User: The target is bacterial 2-methylisocitrate lyase: MGGHEDRVAQFRQLHRDGCFVMPNPWDVGTARFLERLGFPALATTSAGAAWTLGVPEAHLTRDQALDHLRTIAAAVSVPVNADFEGGYAVDPAGVARNVTLAAATGVAGLSIEDSSGDPARPLFDVGLAVERVAAAREAIDASGTGLVLTARSEGFVCGVPDIDETIRRLRAYADAGLPDVDALLHD
The starting design is an 86-residue minibinder: GKLVDVVEVSIPLTKDEDIVDLDELFDKLKSIPPDIAVRLNVQLKPDDNFYININIVMPPKSAGEKLYERSFEEAKKIVKELKKLL

Predicted starting complex, target first:
Amino acid sequence: MGGHEDRVAQFRQLHRDGCFVMPNPWDVGTARFLERLGFPALATTSAGAAWTLGVPEAHLTRDQALDHLRTIAAAVSVPVNADFEGGYAVDPAGVARNVTLAAATGVAGLSIEDSSGDPARPLFDVGLAVERVAAAREAIDASGTGLVLTARSEGFVCGVPDIDETIRRLRAYADAGLPDVDALLHD
Amino acid sequence: GKLVDVVEVSIPLTKDEDIVDLDELFDKLKSIPPDIAVRLNVQLKPDDNFYININIVMPPKSAGEKLYERSFEEAKKIVKELKKLL
């Protein structure tokens, strides 16, 4: 009964109102355990995935991440949200290509974060970050899967713990009828 | 047509200073008006740090600018309360 289309619909239904908790298992065993405990959805974690492969945190390759997504999504009946990091590319076109691949893994949603991976400039310029999220949106729409798209701001993780800047960035990501996101922020 | 369905902020916790009382956290989340949809992630990373991801579901623009603004104000309030627990 629960095909991929059904799991995407289930995930969207969870987001209609109220609050739910979505834990982040590392592997099939913990994913199945958390599902049996009754959590309505699960999320992957790139750090946990990297550790199950014996690689350093944040050294997970795109293809390793895609394999992990397929593995976790196939192991459970509940929707799975993908921690897809920054989309494994800097440029928006690369993000779109990689999101297209992620949309075929069986996940019900994915996140794109604004961390750059560059310690000298830990967050992308907000304009580029918006373009990257917009590229992810376009790829999801073109895929026909209807995946839930999450934009993540990483300032607190990257040592820039500024709630006002974080909210500014999240607003920019949230309200894009693409061409007028910046106008909403500056009004 | 909205660009994203959900916005998310990650709040890192350190194990030595950050004992999260989940009952207190859940009580604060219950105080959120029910018309504002929230998704919570609590993850343990391999380095023994906890991360709390606060996710605010974006209402459609047709739902009105007031709900949109209230959603961000609630997100800001939740983050401030979490930092008090830290």
Where does it sit?

Expert: The binder's first strand pairs with the target strand from Leu149 to Ser153, and its second with target Phe20 to Met22. Its N-terminal loop lies by target Arg12 and Arg137, and its second helix covers target Phe156, Ile163 and Ile167. All structures and binding effects here are computer predictions, not laboratory measurements. Each variant is compared with the parent, the best design so far.

User: What does V4Y/L29M/V42L do?

Expert: Predicted affinity decreases. Binder Val4 rests against target Leu149, Ala151 and Ala174, whereas Tyr4 makes only a backbone hydrogen bond to Leu149. Binder Met29 loosens the contact with target Cys19, and Leu42 stays marginal. The pose shifts, perhaps because the ring is too bulky for valine's place.

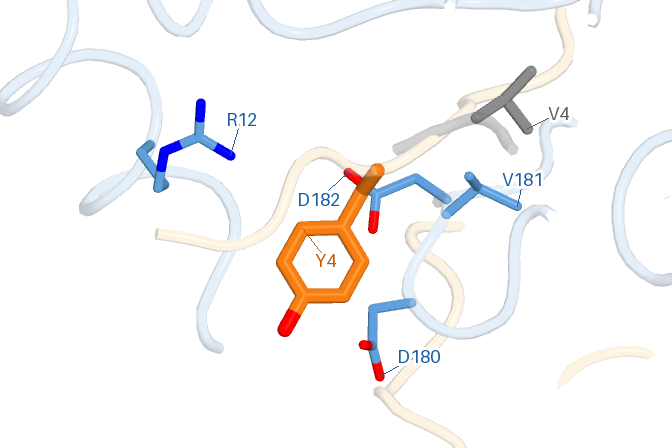
V4Y near target Arg12 and Asp180, with the old side chain gray (overlaid on the new pose), the new one orange and target residues blue. Dashes in these pictures mark polar contacts in a single prediction; the text counts only contacts that most of the models share.

User: And D5Y/V6A/E8S?

Expert: It scores below the parent. Binder Asp5 forms salt bridges with target Arg12 and Arg137; Tyr5 trades them for packing around target Tyr173 and Ala174. Binder Ser8 gives up the bridge to target Arg152, while Ala6 preserves the strand pairing. The lost charge pairs are a likely cost.

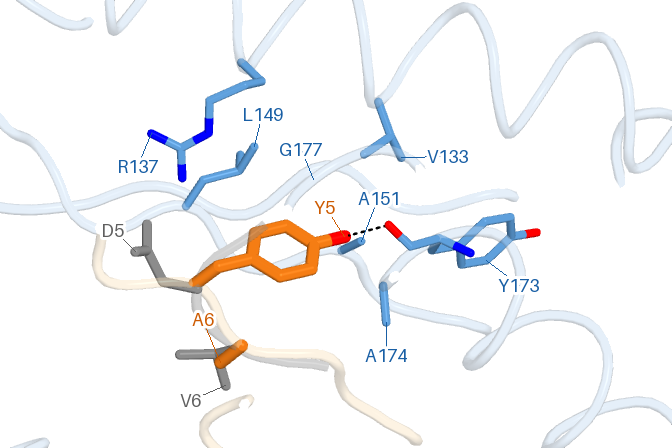
D5Y/V6A with target Arg137, Leu149, Ala151 and Tyr173.

User: How about E8K/A37K/K83Q?

Expert: That is a predicted loss. Binder Lys8 puts a positive charge beside target Arg152, probably turning attraction into repulsion. Binder Lys37 leaves target Asp17, Gln83 only grazes target Phe156, and backbone bonds to target Gly18 and Phe20 disappear.

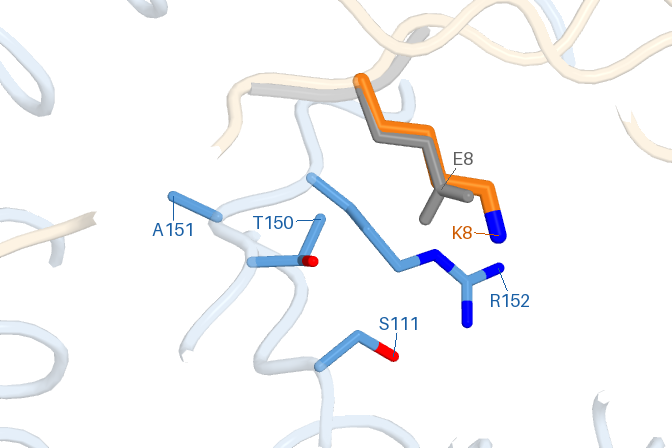
E8K with target Thr150, Ala151 and Arg152.

User: What happens with Q43E/Y51E/N55D?

Expert: Predicted affinity increases, and this becomes the parent. Binder Glu43 retains the hydrogen bond to target Thr45 but sits near target Asp83. Binder Glu51 drops tyrosine's contact with target Val157 and approaches target Glu154, while Asp55 has no steady partner. These contacts hardly explain the gain, though binder Ser10 now bonds to target Arg152 and the Ser153 backbone instead of Glu154.

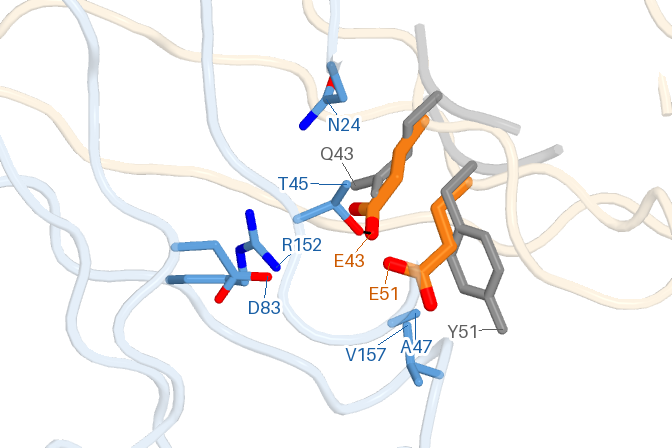
Q43E/Y51E with target Thr45, Asp83, Arg152 and Val157.

User: What about L3D/E43L/F72M?

Expert: The variant underperforms in silico. Binder Asp3 keeps a backbone bond to target Arg137 but loses leucine's contacts with target Ala134 and Ala176, a nonpolar patch that probably suits a charge poorly. Binder Leu43 cannot hydrogen-bond to target Thr45 as glutamate does. Met72 touches target Leu170 and Arg171, like the phenylalanine it replaces.

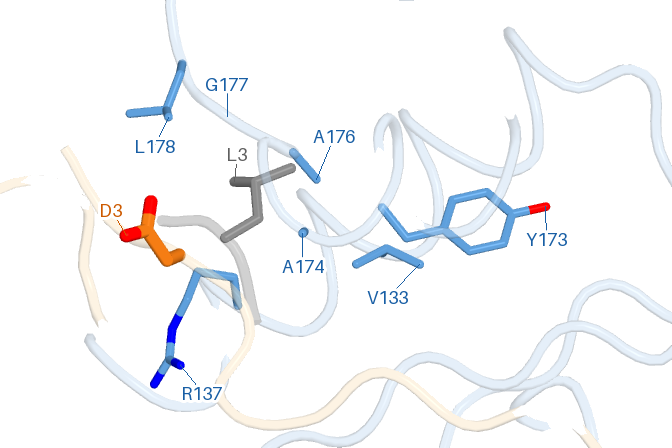
L3D with target Val133, Arg137 and Ala176.

User: And E8D/V42G/E69A?

Expert: This brings a large predicted gain and is the new parent. Binder Asp8 keeps the strand pairing and the salt bridge to target Arg152. Gly42 has no steady contact, and Ala69 gives up a bridge to target Arg171.

The pose also shifts. The binder's first helix now covers target Ile163 and Ile167, and its third strand pairs with target Phe20 and Met22, bringing binder Asp55 to target Arg152. That rearrangement may explain the gain, but no single change can be credited.

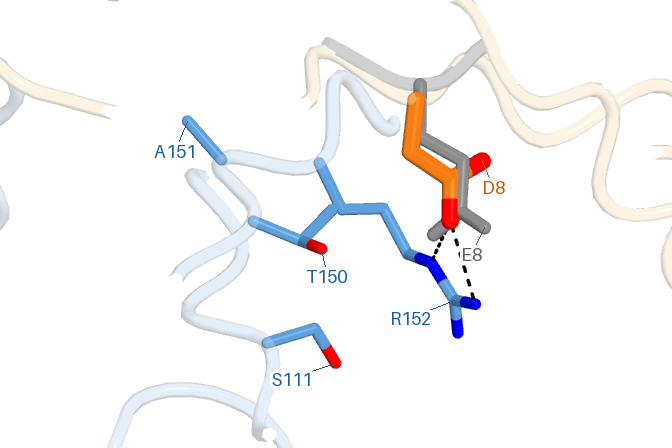
E8D with target Thr150, Ala151 and Arg152.

User: How does V4I/D5N/V9Y fare?

Expert: It is predicted to be harmful. Binder Asn5 still hydrogen-bonds to target Arg137, but lacks aspartate's salt bridges and backbone pairing with target Leu149. Binder Ile4 moves from Leu149 toward target Arg12 and His15, and Tyr9 keeps target Phe156 but loses Thr166. Removing the charge at position 5 again looks costly.

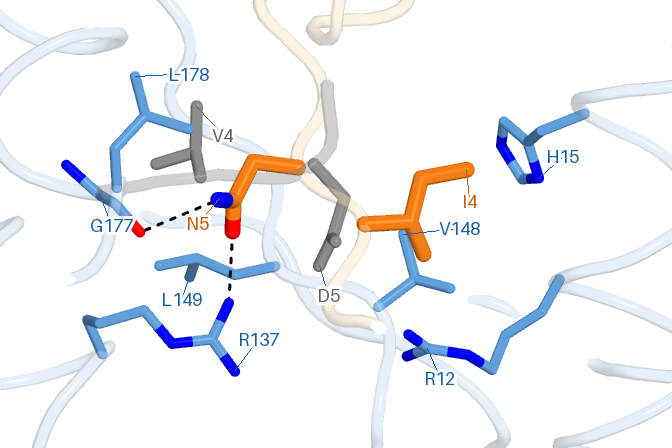
V4I/D5N with target Arg12, His15, Arg137 and Leu149.

User: What does K2S/L3I/D5E do?

Expert: It is predicted to be harmless, with no clear gain, so the parent stays. Binder Glu5 keeps the bridges to target Arg12 and Arg137, suggesting that either acid serves. Binder Ile3 remains against target Ala134 and adds Val133, while Ser2 bonds to the backbone of target Ala174.

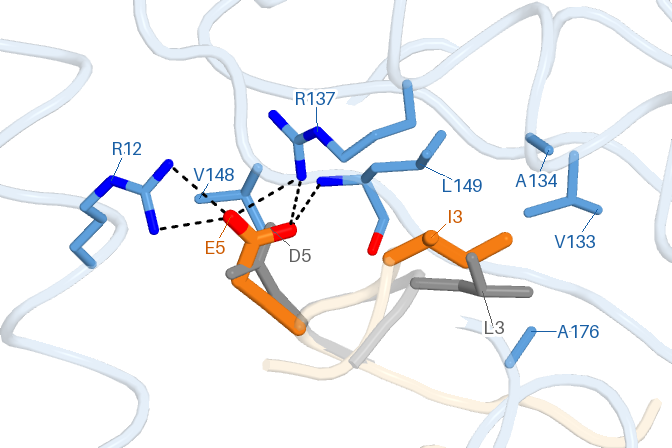
L3I/D5E with target Arg12, Val133, Ala134 and Arg137.

User: And S10L/I54N/L67F?

Expert: Predicted affinity decreases sharply. Binder Leu10 keeps the backbone bond to target Ser153 but has no hydroxyl to bond with target Glu154. Binder Phe67 loses leucine's contact with target Gly18. Position 54 scarcely meets the target either way, so asparagine there may instead disturb the binder's own fold.

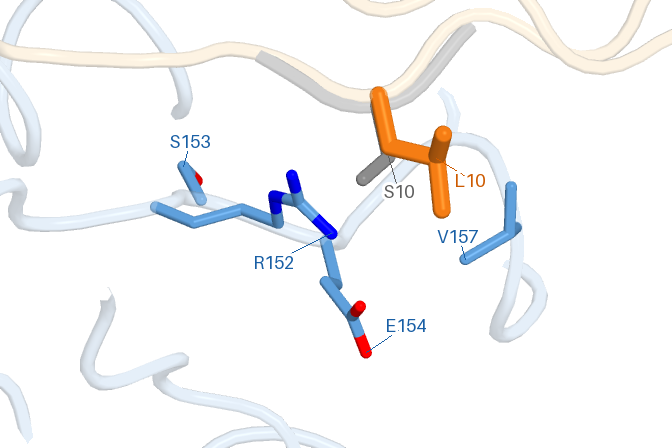
S10L with target Ser153, Glu154 and Val157.

User: What about D8H/N41T/A75P?

Expert: It scores below the parent. Binder His8 preserves the strand pairing but loses the salt bridge to target Arg152, and Thr41 largely withdraws from that arginine. Binder Pro75 gains contact with target Cys19, although proline may strain the second helix.

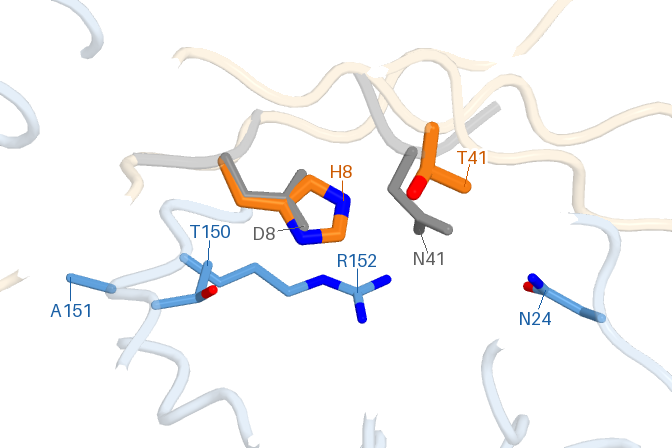
D8H/N41T with target Asn24, Thr150 and Arg152.

User: How does V9T/V20I/P33M compare?

Expert: The predicted loss is large. Binder Thr9 still touches target Phe156 and Thr166 and adds a bond to the Ser153 backbone, while binder Ser10 loses its own. Binder Ile20 adds target Ile163, but Met33 abandons proline's contacts with target Ala174 and Leu178. Disturbed pairing and lost nonpolar packing could both contribute.

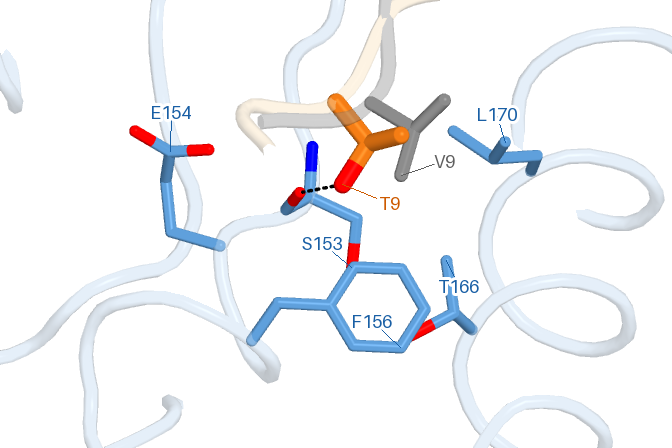
V9T with target Ser153, Phe156 and Thr166.

User: And G1N/D8T/V57S?

Expert: It underperforms the parent in silico by a wide margin. Binder Asn1 loses glycine's backbone bonds to target Asp175 and Ala176, and Thr8 forfeits the bridge to target Arg152. Binder Ser57 stays paired with target Phe20 but loses valine's contact with His15. Any of these may matter.

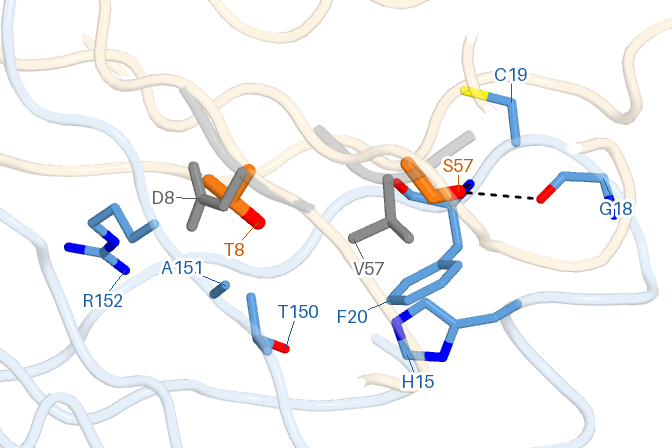
D8T/V57S with target His15, Phe20 and Arg152.

User: What happens with P33R/A37L/N53S?

Expert: It is predicted to be very harmful. Binder Arg33 bonds to the backbone of target Ala174, but proline's packing against Ala174 and Leu178 is gone. Binder Ser53 hydrogen-bonds to target Asn24 instead of Thr45, and Leu37 adds target Arg16. Both replacements of Pro33 accompany large predicted losses, hinting that its compact ring matters.

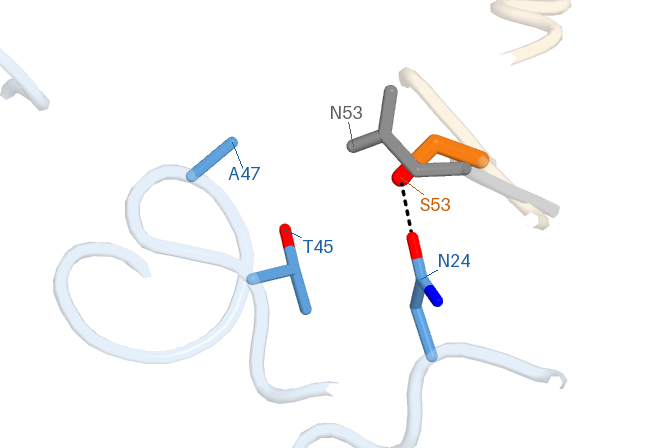
N53S with target Asn24, Thr45 and Ala47.

User: What about D8E/N53P/D55Q?

Expert: Predicted affinity is about the same, and the parent is kept. Binder Glu8 bridges to target Arg152 just as aspartate does. Binder Gln55 loses its bridge to that arginine but keeps its bonds to target Met22 and Asn24, while Pro53 touches target Thr45 without hydrogen-bonding. The charge at position 55 and the bond from position 53 therefore seem dispensable here.

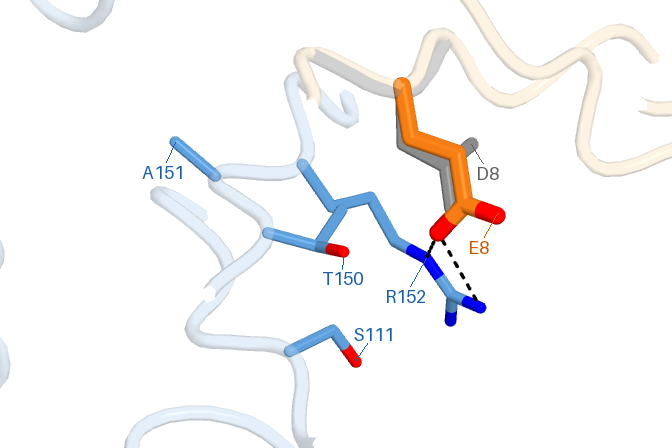
D8E with target Thr150, Ala151 and Arg152.

User: And L3F/V7P/E51D?

Expert: It scores far below the parent. Binder Phe3 leaves target Ala134 and Tyr173 for Asp175 and Gly177. Binder Pro7 keeps target Leu170 but loses Ala174, and proline, lacking a backbone NH, may distort the first strand. Asp51 stays near the like charge of target Glu57.

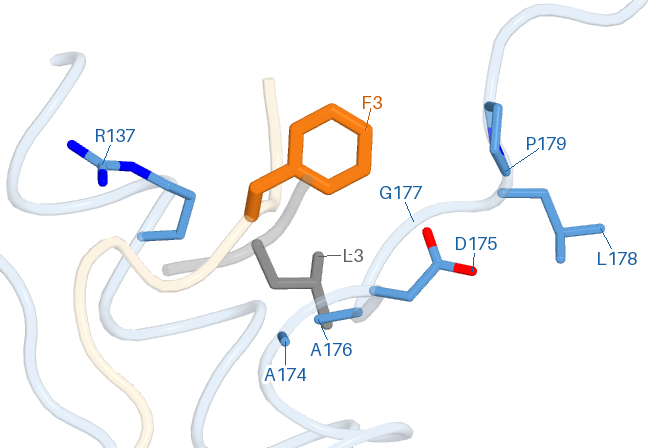
L3F with target Arg137, Asp175 and Gly177.

User: Which design is best overall?

Expert: The one combining Q43E/Y51E/N55D with E8D/V42G/E69A, which scores far above the start and has a confidently predicted interface: GKLVDVVDVSIPLTKDEDIVDLDELFDKLKSIPPDIAVRLNGELKPDDNFEINIDIVMPPKSAGEKLYARSFEEAKKIVKELKKLL

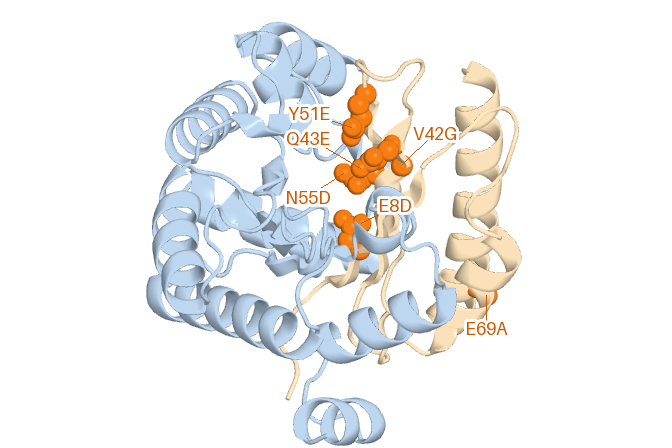
The final complex, with the target pale blue, the binder pale orange and side chains that differ from the start as orange spheres.

User: So what does this target want from a binder?

Expert: The predictions favor backbone pairing along two target strands: binder positions 5, 6, 8 and 10 with target Leu149 to Ser153, and binder 55 and 57 with target Met22 and Phe20. They favor aspartate or glutamate at binder position 5, facing target Arg12 and Arg137, and at 8, facing target Arg152. Serine at 10 offers a hydroxyl to target Glu154.

Elsewhere they lean toward modest nonpolar side chains: leucine or isoleucine at binder position 3, valine at 4, 7, 9 and 57, and proline at 33 against target Ala174 and Leu178. The binder's first helix covers target Phe156, Ile163 and Ile167.

They disfavor losing the acid at 5 or 8, aromatic rings at 3, 4 or 9, and proline within the first strand's paired stretch or the second helix. Because every variant combines changes, these preferences remain inferences.